The target is a DUF6894 domain-containing protein from Shinella.

Target sequence: MPKFYFHVRTAFTFHRDLEGSVLATMDMARQQAVAAAREILSHSVARGQTIDGRSFEIVNEDGVILEIISFMSAIRRG

Starting nanobody, numbered sequentially along the chain: QVQLVESGGGLVQVGGSLRLSCVVSGSISFIYIIGWYRQAPGKRREMVADIDIFGDADYAGSVKGRFTISRDNAKKTSYLQMNNVKPEDTGVYYCRLTRYGSYWGQGTQVTVSS

Predicted structure:
């Protein structure tokens, strides 16, 4: 099964996912990233923080960026 | 197979300090939000503090200024520094993490003696 890495980018920082997650499909990886982004956003909004410019980078084992999901795009996208 | 193991609980005198630890182990790449909750007998489990992956923390009003949450992402560990403890801080303290759902530890007892 393929392995996906969920790196988190902000305006000032880059948080690398060193362990990765083994998931059956890209759709599952996307759903995981969207769910995580929504949870982080909910937590940040409760504290009154600005969260613009944050995104997940979904990357495969070869280091290829498969998709970039901005945290803002995860809100109300479905 | 994600496990959360709380430690550092015990008996502490009113006005004293105690440091709780929560170690996360198992197949988990990130801990997006980690938090501490507590439950006294006969009461609801309540949020004490939480901290996101960016280091931004939030506190229940009853502990603000007395407790400090921190995390070490490399060790997958969260700490709750409890200062100036009060009798109402008595309870079982649970670690909770959020990463596509919620995971809970088994808890560690804190008893504040008068």
């Amino acid at each position: 099964m393929p392995k996906f890495y969920f790196h988190v980018r902000t305006a000032f920082t880059f948080h690398r996912d060193l362990e990765g997650s083994v998931l059956a499909t890209m759709d599952m990886a996307r759903q995981q990233a969207v769910a995580a982004a929504r949870e982080i956003l909910s937590h940040s909004v409760a504290r009154g923080q600005t969260i613009d410019g944050r995104s997940f980078e979904i990357v495969n084992e070869d280091g290829v960026i498969l998709e970039i999901i901005s945290f803002m795009s995860a809100i109300r996208r479905g | 197979q994600v496990q959360l193991v709380e430690s550092g609980g015990g008996l502490v005198q009113v006005g004293g300090s105690l440091r709780l630890s929560c170690v996360v182990s198992g197949s988990i790449s990130f801990i997006y939000i980690i938090g501490w909750y507590r439950q006294a007998p006969g009461k609801r489990r309540e949020m004490v503090a939480d901290i996101d992956i960016f280091g931004d923390a939030d506190y229940a009003g009853s502990v603000k200024g007395r407790f400090t949450i921190s995390r070490d992402n490399a060790k997958k560990t969260s700490y709750l520094q409890m200062n100036n403890v009060k009798p109402e801080d008595t309870g079982v303290y649970y670690c909770r993490l959020t990463r596509y759902g919620s995971y809970w530890g088994q808890g560690t007892q804190v008893t504040v003696s008068s």

Every structure and binding outcome here comes from prediction, and nothing has been measured.

Trial 1 introduces Ile28Arg, Ser29Arg and Ile33His into CDR1, and predicted binding is weaker. Originally, Ser29 rests against target Glu19, Ile28 grazes it, and Ile33 lies against target Glu39 and His43. Arginines might seem natural partners for a glutamate, but the variant has no reliable pose, so any new contacts are unknown. The starting nanobody remains the working design.

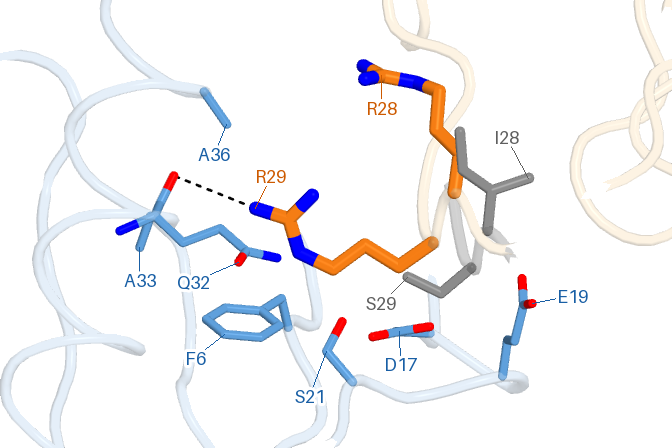
Ser29Arg and Ile28Arg are shown with target Asp17, Glu19 and Ser21, with old side chains gray, new ones orange and target residues blue. The close-ups each come from a single predicted structure, whose polar contacts are dashed; some don't hold up in repeat predictions, and the text doesn't count them.

Trial 2 combines Tyr32Trp, Ile33Thr, Asp52Tyr and Tyr100Asn, for a predicted loss. Tyr32 had occupied a hydrophobic patch formed by target Ala36, Ile40 and Phe56, while Tyr100 in CDR3 leaned on target Gln32. The edits add bulk at 32 and 52 and remove nonpolar surface at 33 and 100. The model cannot place the variant with confidence, and the edits are discarded.

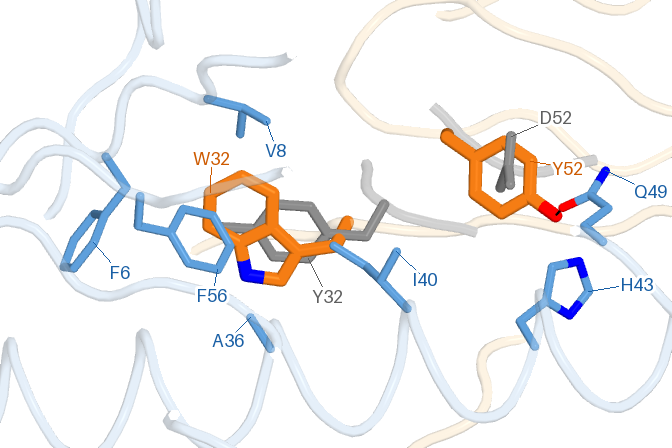
Tyr32Trp and Asp52Tyr are shown with target Ala36, Ile40, Gln49 and Phe56.

Trial 3 makes Tyr32Thr, Asp58Tyr and Arg96Tyr, which together are predicted to be harmless, though no improvement. Thr32 keeps target Ala36 and Ile40, gives up Phe56 and hydrogen-bonds to Glu39. Tyr58 lies against target Arg47 as the aspartate did, and Tyr96 just reaches it. The pose shifts, moving binder Phe30 from target Val8, His15 and Arg16 to Phe6, Gln32 and Ala36. These exchanges seem to balance, and the working design is unchanged.

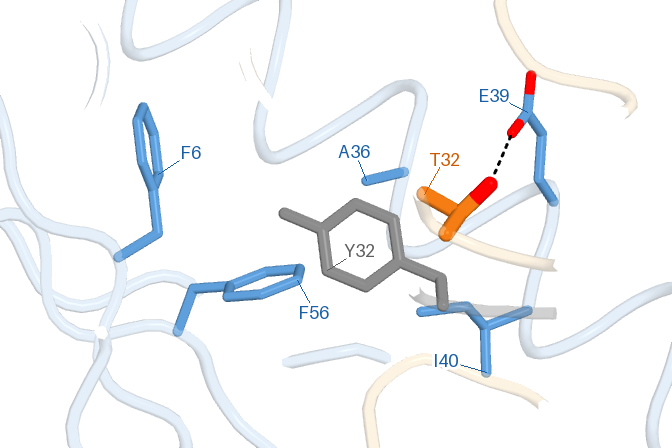
Tyr32Thr is shown with target Ala36, Glu39, Ile40 and Phe56.

In trial 4, Tyr32Leu, Thr98Gly and Arg99Ser are predicted to diminish binding. They replace the ring on the hydrophobic patch, remove the side chain touching target Glu39, and shorten the one hydrogen-bonded to target Ser21. Glycine may also loosen CDR3, but without a dependable pose the cause stays open. None of the edits is kept.

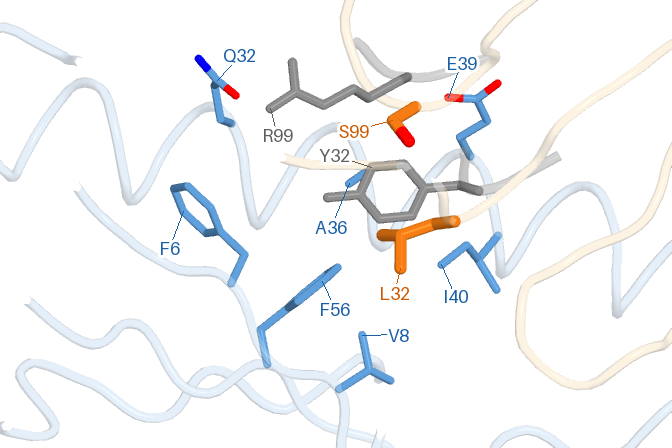
Tyr32Leu and Arg99Ser are shown with target Ala36, Glu39, Ile40 and Phe56.

Trial 5 brings Ile53Leu, Asp56Gln and Asp58Phe to CDR2 and Tyr100Phe to CDR3, and predicted binding is stronger. Without the hydroxyl, Phe100 extends its contact from target Gln32 to Ala35 and Ala36, small nonpolar helix residues that suit a plain ring. Leu53 meets target Ile40, whereas the isoleucine only brushed His15. Gln56 stays against target Gln49 but gives up the salt bridge to Arg54, and Phe58 rests on target Arg47.

Meanwhile, binder Ile31 picks up target Phe6 and Phe56 as binder Tyr32 leaves its patch. Better nonpolar packing plausibly explains the gain, though no single edit can be credited. All four enter the working design.

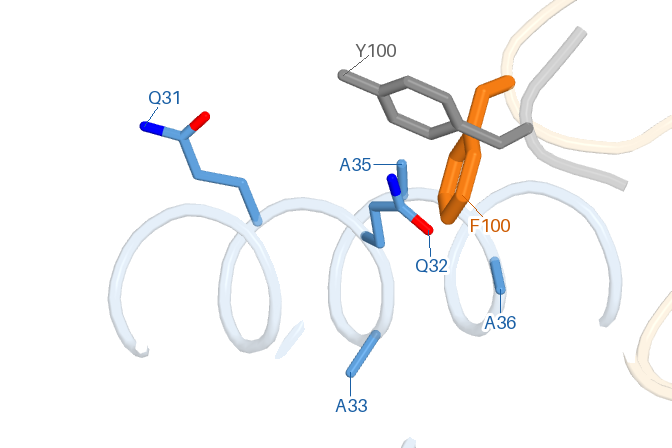
Tyr100Phe is shown with target Gln32, Ala35 and Ala36.

With Ile31Asn, Asp50Ala and Leu53Ala, trial 6 is predicted to be very harmful. Ile31 had covered target Phe6, Val8 and Phe56, and Leu53 had touched target Ile40. Asp50 had supplied a hydrogen bond to target His43 and a salt bridge to Arg47. No trustworthy pose emerges, perhaps because hydrophobic packing and a charged anchor are removed together. The working design stands.

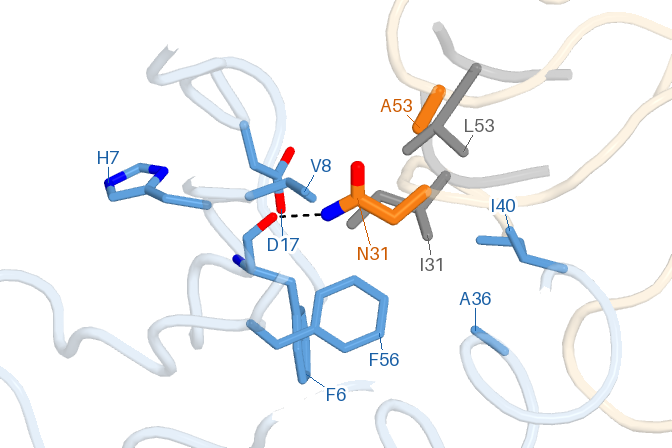
Ile31Asn and Leu53Ala are shown with target Phe6, Val8, Ile40 and Phe56.

Trial 7 makes Phe30Leu, Arg96Lys and Thr98Tyr, giving a large predicted gain. Tyr98 retains the threonine's contact with target Glu39 and also reaches Ala36, spreading its ring along the helix. Leu30 lies along target His15, Arg16 and Asp17, gaining Arg16 and losing Val8 relative to the phenylalanine. Neither residue at 96 makes lasting contact.

Binder Ser29 now hydrogen-bonds to the backbone of target Leu18 and Glu19, while binder Ile31 lets go of target Phe6 and Phe56, and binder Leu53 of target Ile40. Wider helix coverage and a reseated CDR1 may both contribute. The three edits are carried forward.

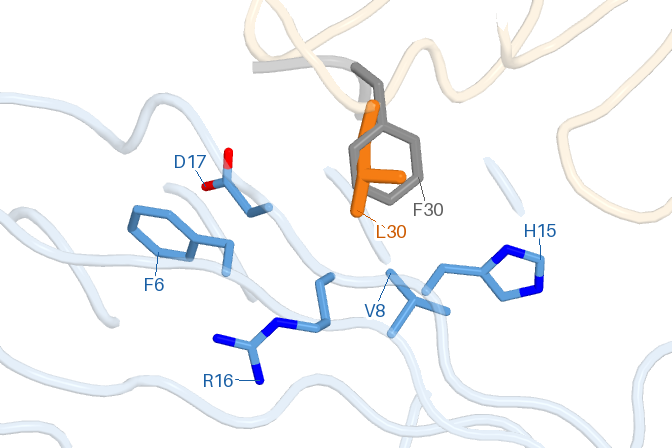
Phe30Leu is shown with target Val8, His15, Arg16 and Asp17.

In trial 8, Ala57Leu, Phe58Tyr and Arg99Ser are predicted to boost binding greatly. Leu57 keeps the alanine's backbone hydrogen bond to target Gln49, and Tyr58 still lies on target Arg47, whose flat, charged end is a good partner for an aromatic ring. Ser99 forfeits the salt bridge that Arg99 had formed with target Asp17.

Elsewhere in the binder, Ser27 gains a hydrogen bond to target Glu19, Leu30 reaches target Val8, and Asp50 presses against target Arg47, while Ser29 loses its bonds to the target backbone. These modest exchanges do not clearly explain so large a gain. All three edits join the working design, including Arg99Ser, which was part of the predicted loss in trial 4: an edit cannot be judged by one combination alone.

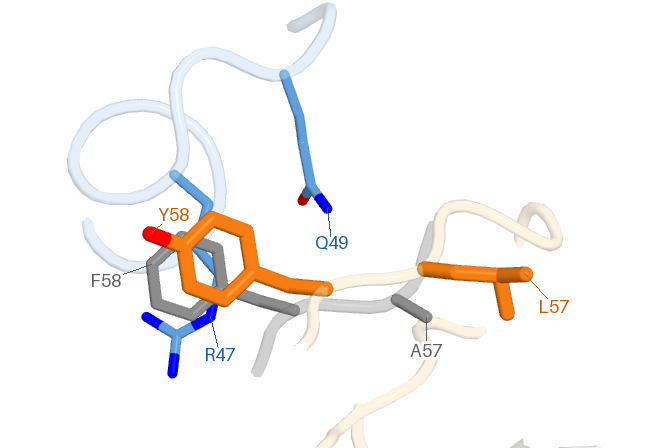
Phe58Tyr and Ala57Leu are shown with target Arg47 and Gln49.

Trial 9 tests Ser27Trp, Leu30Ile and Phe54Leu, and predicted binding weakens. Trp27 only skims the target, losing the serine's hydrogen bond to Glu19. Ile30 holds the target's His15 to Asp17 stretch but misses Val8, and Leu54 keeps target Arg54 while losing Val8 and Thr10. Binder Tyr32 moves onto target Val8, apparently without compensating. Even swaps between hydrophobic residues can change reach and fit, and these edits are dropped.

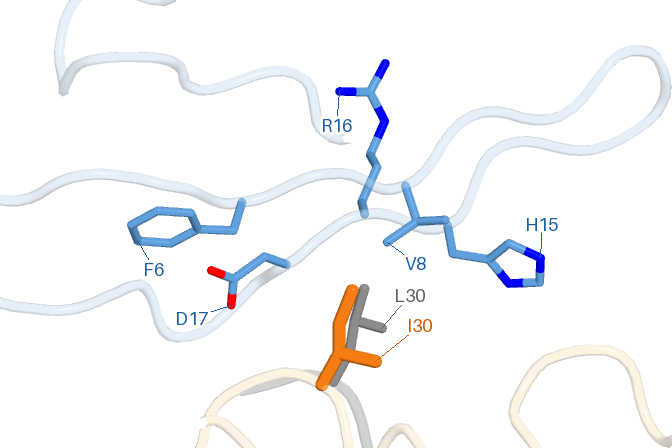
Leu30Ile is shown with target Val8, His15, Arg16 and Asp17.

Trial 10 applies Asp50Asn, Tyr58Glu and Tyr98Gln, and the predicted loss is large. Neutral Asn50 loses the salt bridge to target Arg47 and the hydrogen bond to His43. Glu58 forms its own salt bridge to that arginine, so a charge pair survives, but at another position and at the expense of the ring. Gln98 keeps target Glu39 but not Ala36, and binder Gln56 loses its hydrogen bonds to target Thr50. The working design is retained.

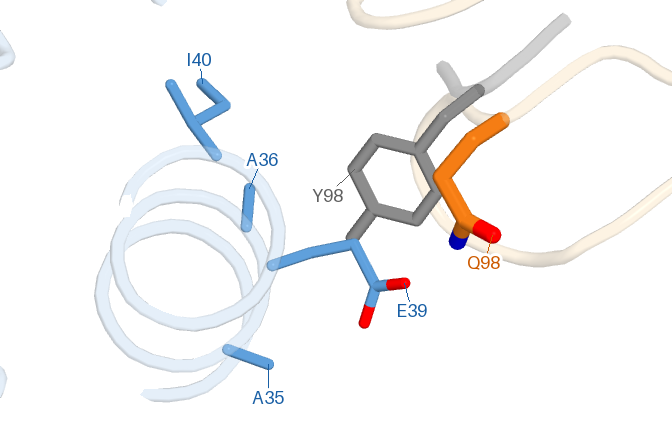
Tyr98Gln is shown with target Ala36 and Glu39.

For trial 11, the edits are Gln56Asp, Tyr58Asp and Phe100Ser, and predicted binding is much weaker. Asp56 trades hydrogen bonds with target Thr50 for a salt bridge to Arg54, and Asp58 pairs with target Arg47. However, Ser100 scarcely reaches target Gln32, where the phenylalanine covered Phe6, Gln32 and Ala36. Binder Leu57 also loses its backbone bond to target Gln49. Exposed salt bridges compete with water and probably cannot repay the lost packing, so the edits are set aside.

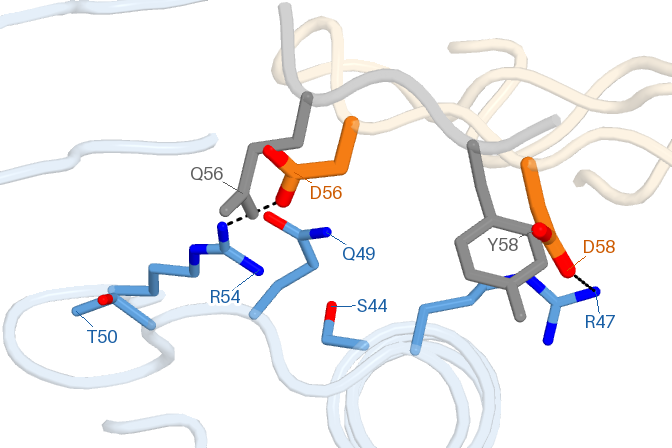
Gln56Asp and Tyr58Asp are shown with target Arg47, Gln49, Thr50 and Arg54.

Tyr32Trp, Phe54Gln and Tyr58Asp make up trial 12, which is predicted to diminish binding sharply. Trp32 adds target Val8 to the Ile40 and Phe56 that the tyrosine now touches, and Asp58 again bridges to target Arg47. Polar Gln54, however, leaves target Val8 and Thr10 and only grazes His15 and Arg54. Binder Leu53 also slips off target Val8. Losing the rings at 54 and 58 likely outweighs the additions, and nothing is adopted.

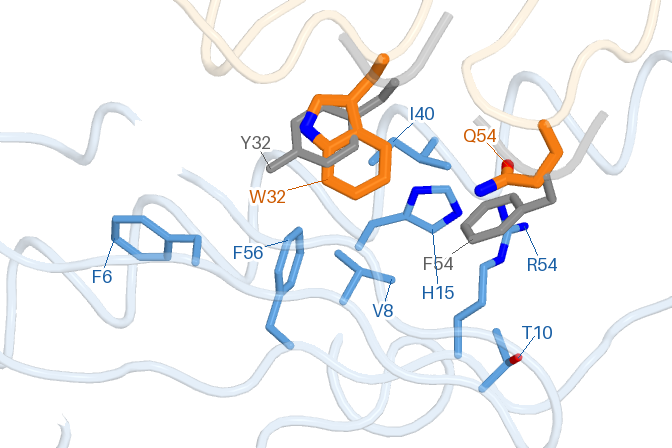
Tyr32Trp and Phe54Gln are shown with target Val8, Thr10, Ile40, Arg54 and Phe56.

Trial 13 introduces Ser27Gly, Leu57Ile and Tyr58Lys, a set predicted to be very harmful. Gly27 has no hydroxyl to bond with target Glu19. Lys58 hardly touches target Arg47, consistent with repulsion between like charges. Ile57 loses the backbone bond to target Gln49, and binder Gln56 its bonds to target Thr50, suggesting that this part of CDR2 is disturbed as a unit. The working design stays as it is.

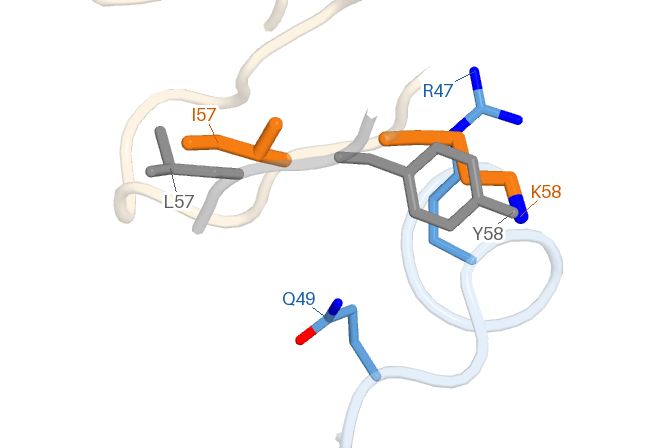
Tyr58Lys and Leu57Ile are shown with target Arg47 and Gln49.

In trial 14, Ile33Met, Asp50Lys and Phe54Leu produce a large predicted loss. Lys50 still hydrogen-bonds to target His43, but its reversed charge cannot pair with Arg47. Met33 leaves target His43 and only brushes Ile40, while Leu54 exchanges target Val8 for His15. The pose shifts, and binder Leu30 loses target His15 and Arg16. Disruption of the charged anchor is a plausible cause, though not an isolated one, and the edits are discarded.

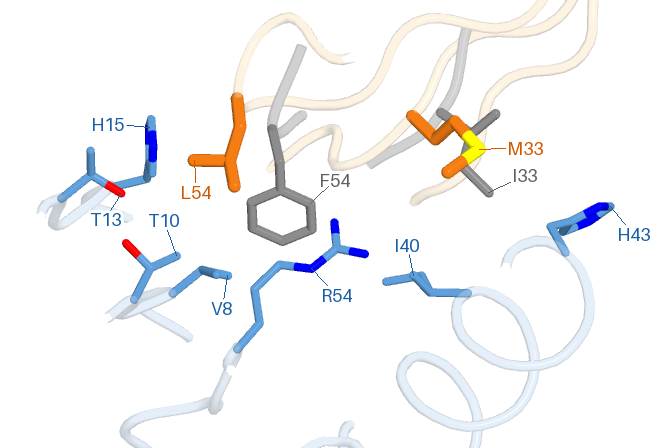
Phe54Leu and Ile33Met are shown with target Val8, Thr10, His15, Ile40, His43 and Arg54.

Trial 15 combines Ser29Asn, Leu30His and Leu53Phe, and predicted binding is far weaker. Asn29 keeps the serine's hydrogen bond to target Asp17 and adds others to Ser21 and the Gly20 backbone. His30 bonds to the backbone of target Arg16 but loses Val8, while Phe53 touches target Val8 and His15 just as the leucine did. Binder Gln56 loses its bond to the side chain of target Thr50. The contacts do not fully explain the drop, though new hydrogen bonds may be a poor substitute for nonpolar packing at 30. The edits are not kept.

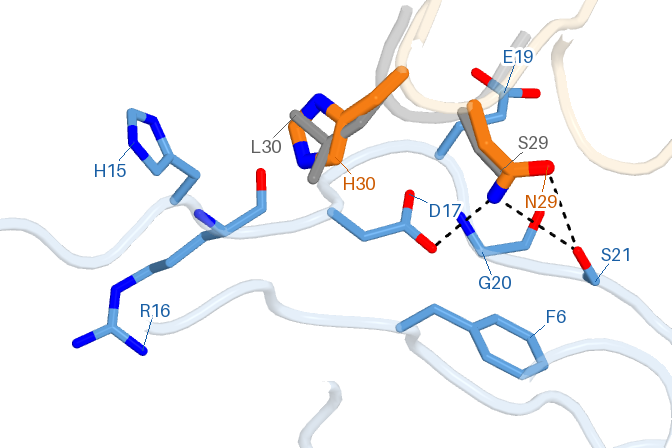
Leu30His and Ser29Asn are shown with target His15, Arg16, Asp17, Gly20 and Ser21.

Trial 16 makes Leu30Ser, Asp50His, Asp52His and Leu53Lys, which are predicted to diminish binding severely. Both leucines had lain against target Val8 and His15, Asp50 had held target His43 and Arg47, and Asp52 had sat loosely near target Ser44, Gln49 and Arg54. The edits remove hydrophobic surface and negative charge facing a basic region. The pose is too uncertain to show new contacts, and the working design is unchanged.

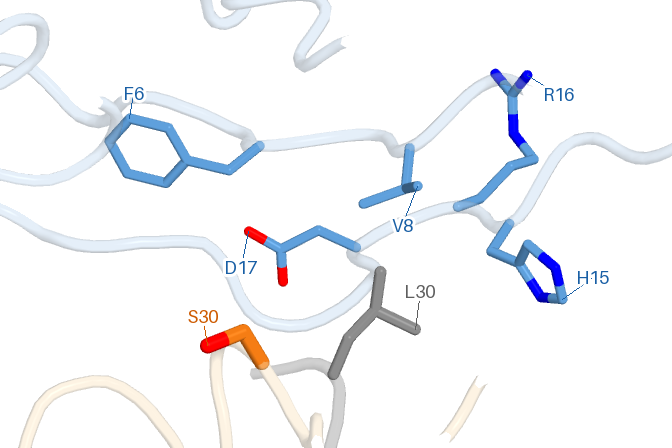
Leu30Ser is shown with target Val8, His15, Arg16 and Asp17, with the variant overlaid on the working design's pose.

The best design overall is the one from trial 8, with a confidently modelled interface and much stronger predicted binding than the start. It carries Phe30Leu, Ile53Leu, Asp56Gln, Ala57Leu, Asp58Tyr, Arg96Lys, Thr98Tyr, Arg99Ser and Tyr100Phe.

Final sequence: QVQLVESGGGLVQVGGSLRLSCVVSGSISLIYIIGWYRQAPGKRREMVADIDLFGQLYYAGSVKGRFTISRDNAKKTSYLQMNNVKPEDTGVYYCKLYSFGSYWGQGTQVTVSS

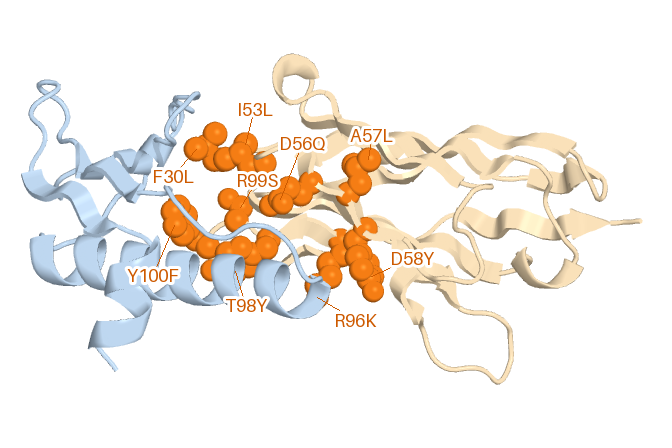
The whole final complex is shown with the target pale blue, the binder pale orange and the side chains that differ from the start as orange spheres.

For this target, the predictions favor broad hydrophobic coverage around a few well-placed polar contacts, although every trial changes several residues and single-position preferences remain inferences. The binder's leucines at 30 and 53 and phenylalanine at 54 cover the surface around target Val8. Tyr32 meets target Ile40 and Phe56, though threonine was tolerated in a shifted pose, and Ile33 meets target His43. In CDR3, tyrosine at 98 and phenylalanine at 100 cover the helix around target Ala36.

At target Arg47, the predictions favor aspartate at binder position 50, which also bonds to target His43, together with an aromatic ring at 58. Neutral hydrogen bonds complete the interface: binder Ser27 and Ser29 to target Glu19 and Asp17, binder Gln56 to target Thr50, and the backbone of binder residue 57 to target Gln49.

The predictions argue against replacing Asp50, putting a charge of either sign at 58, or giving up the ring at 54. They also disfavor small or polar residues at 30, 53, 98 and 100, and trading established packing for an extra salt bridge or hydrogen bond.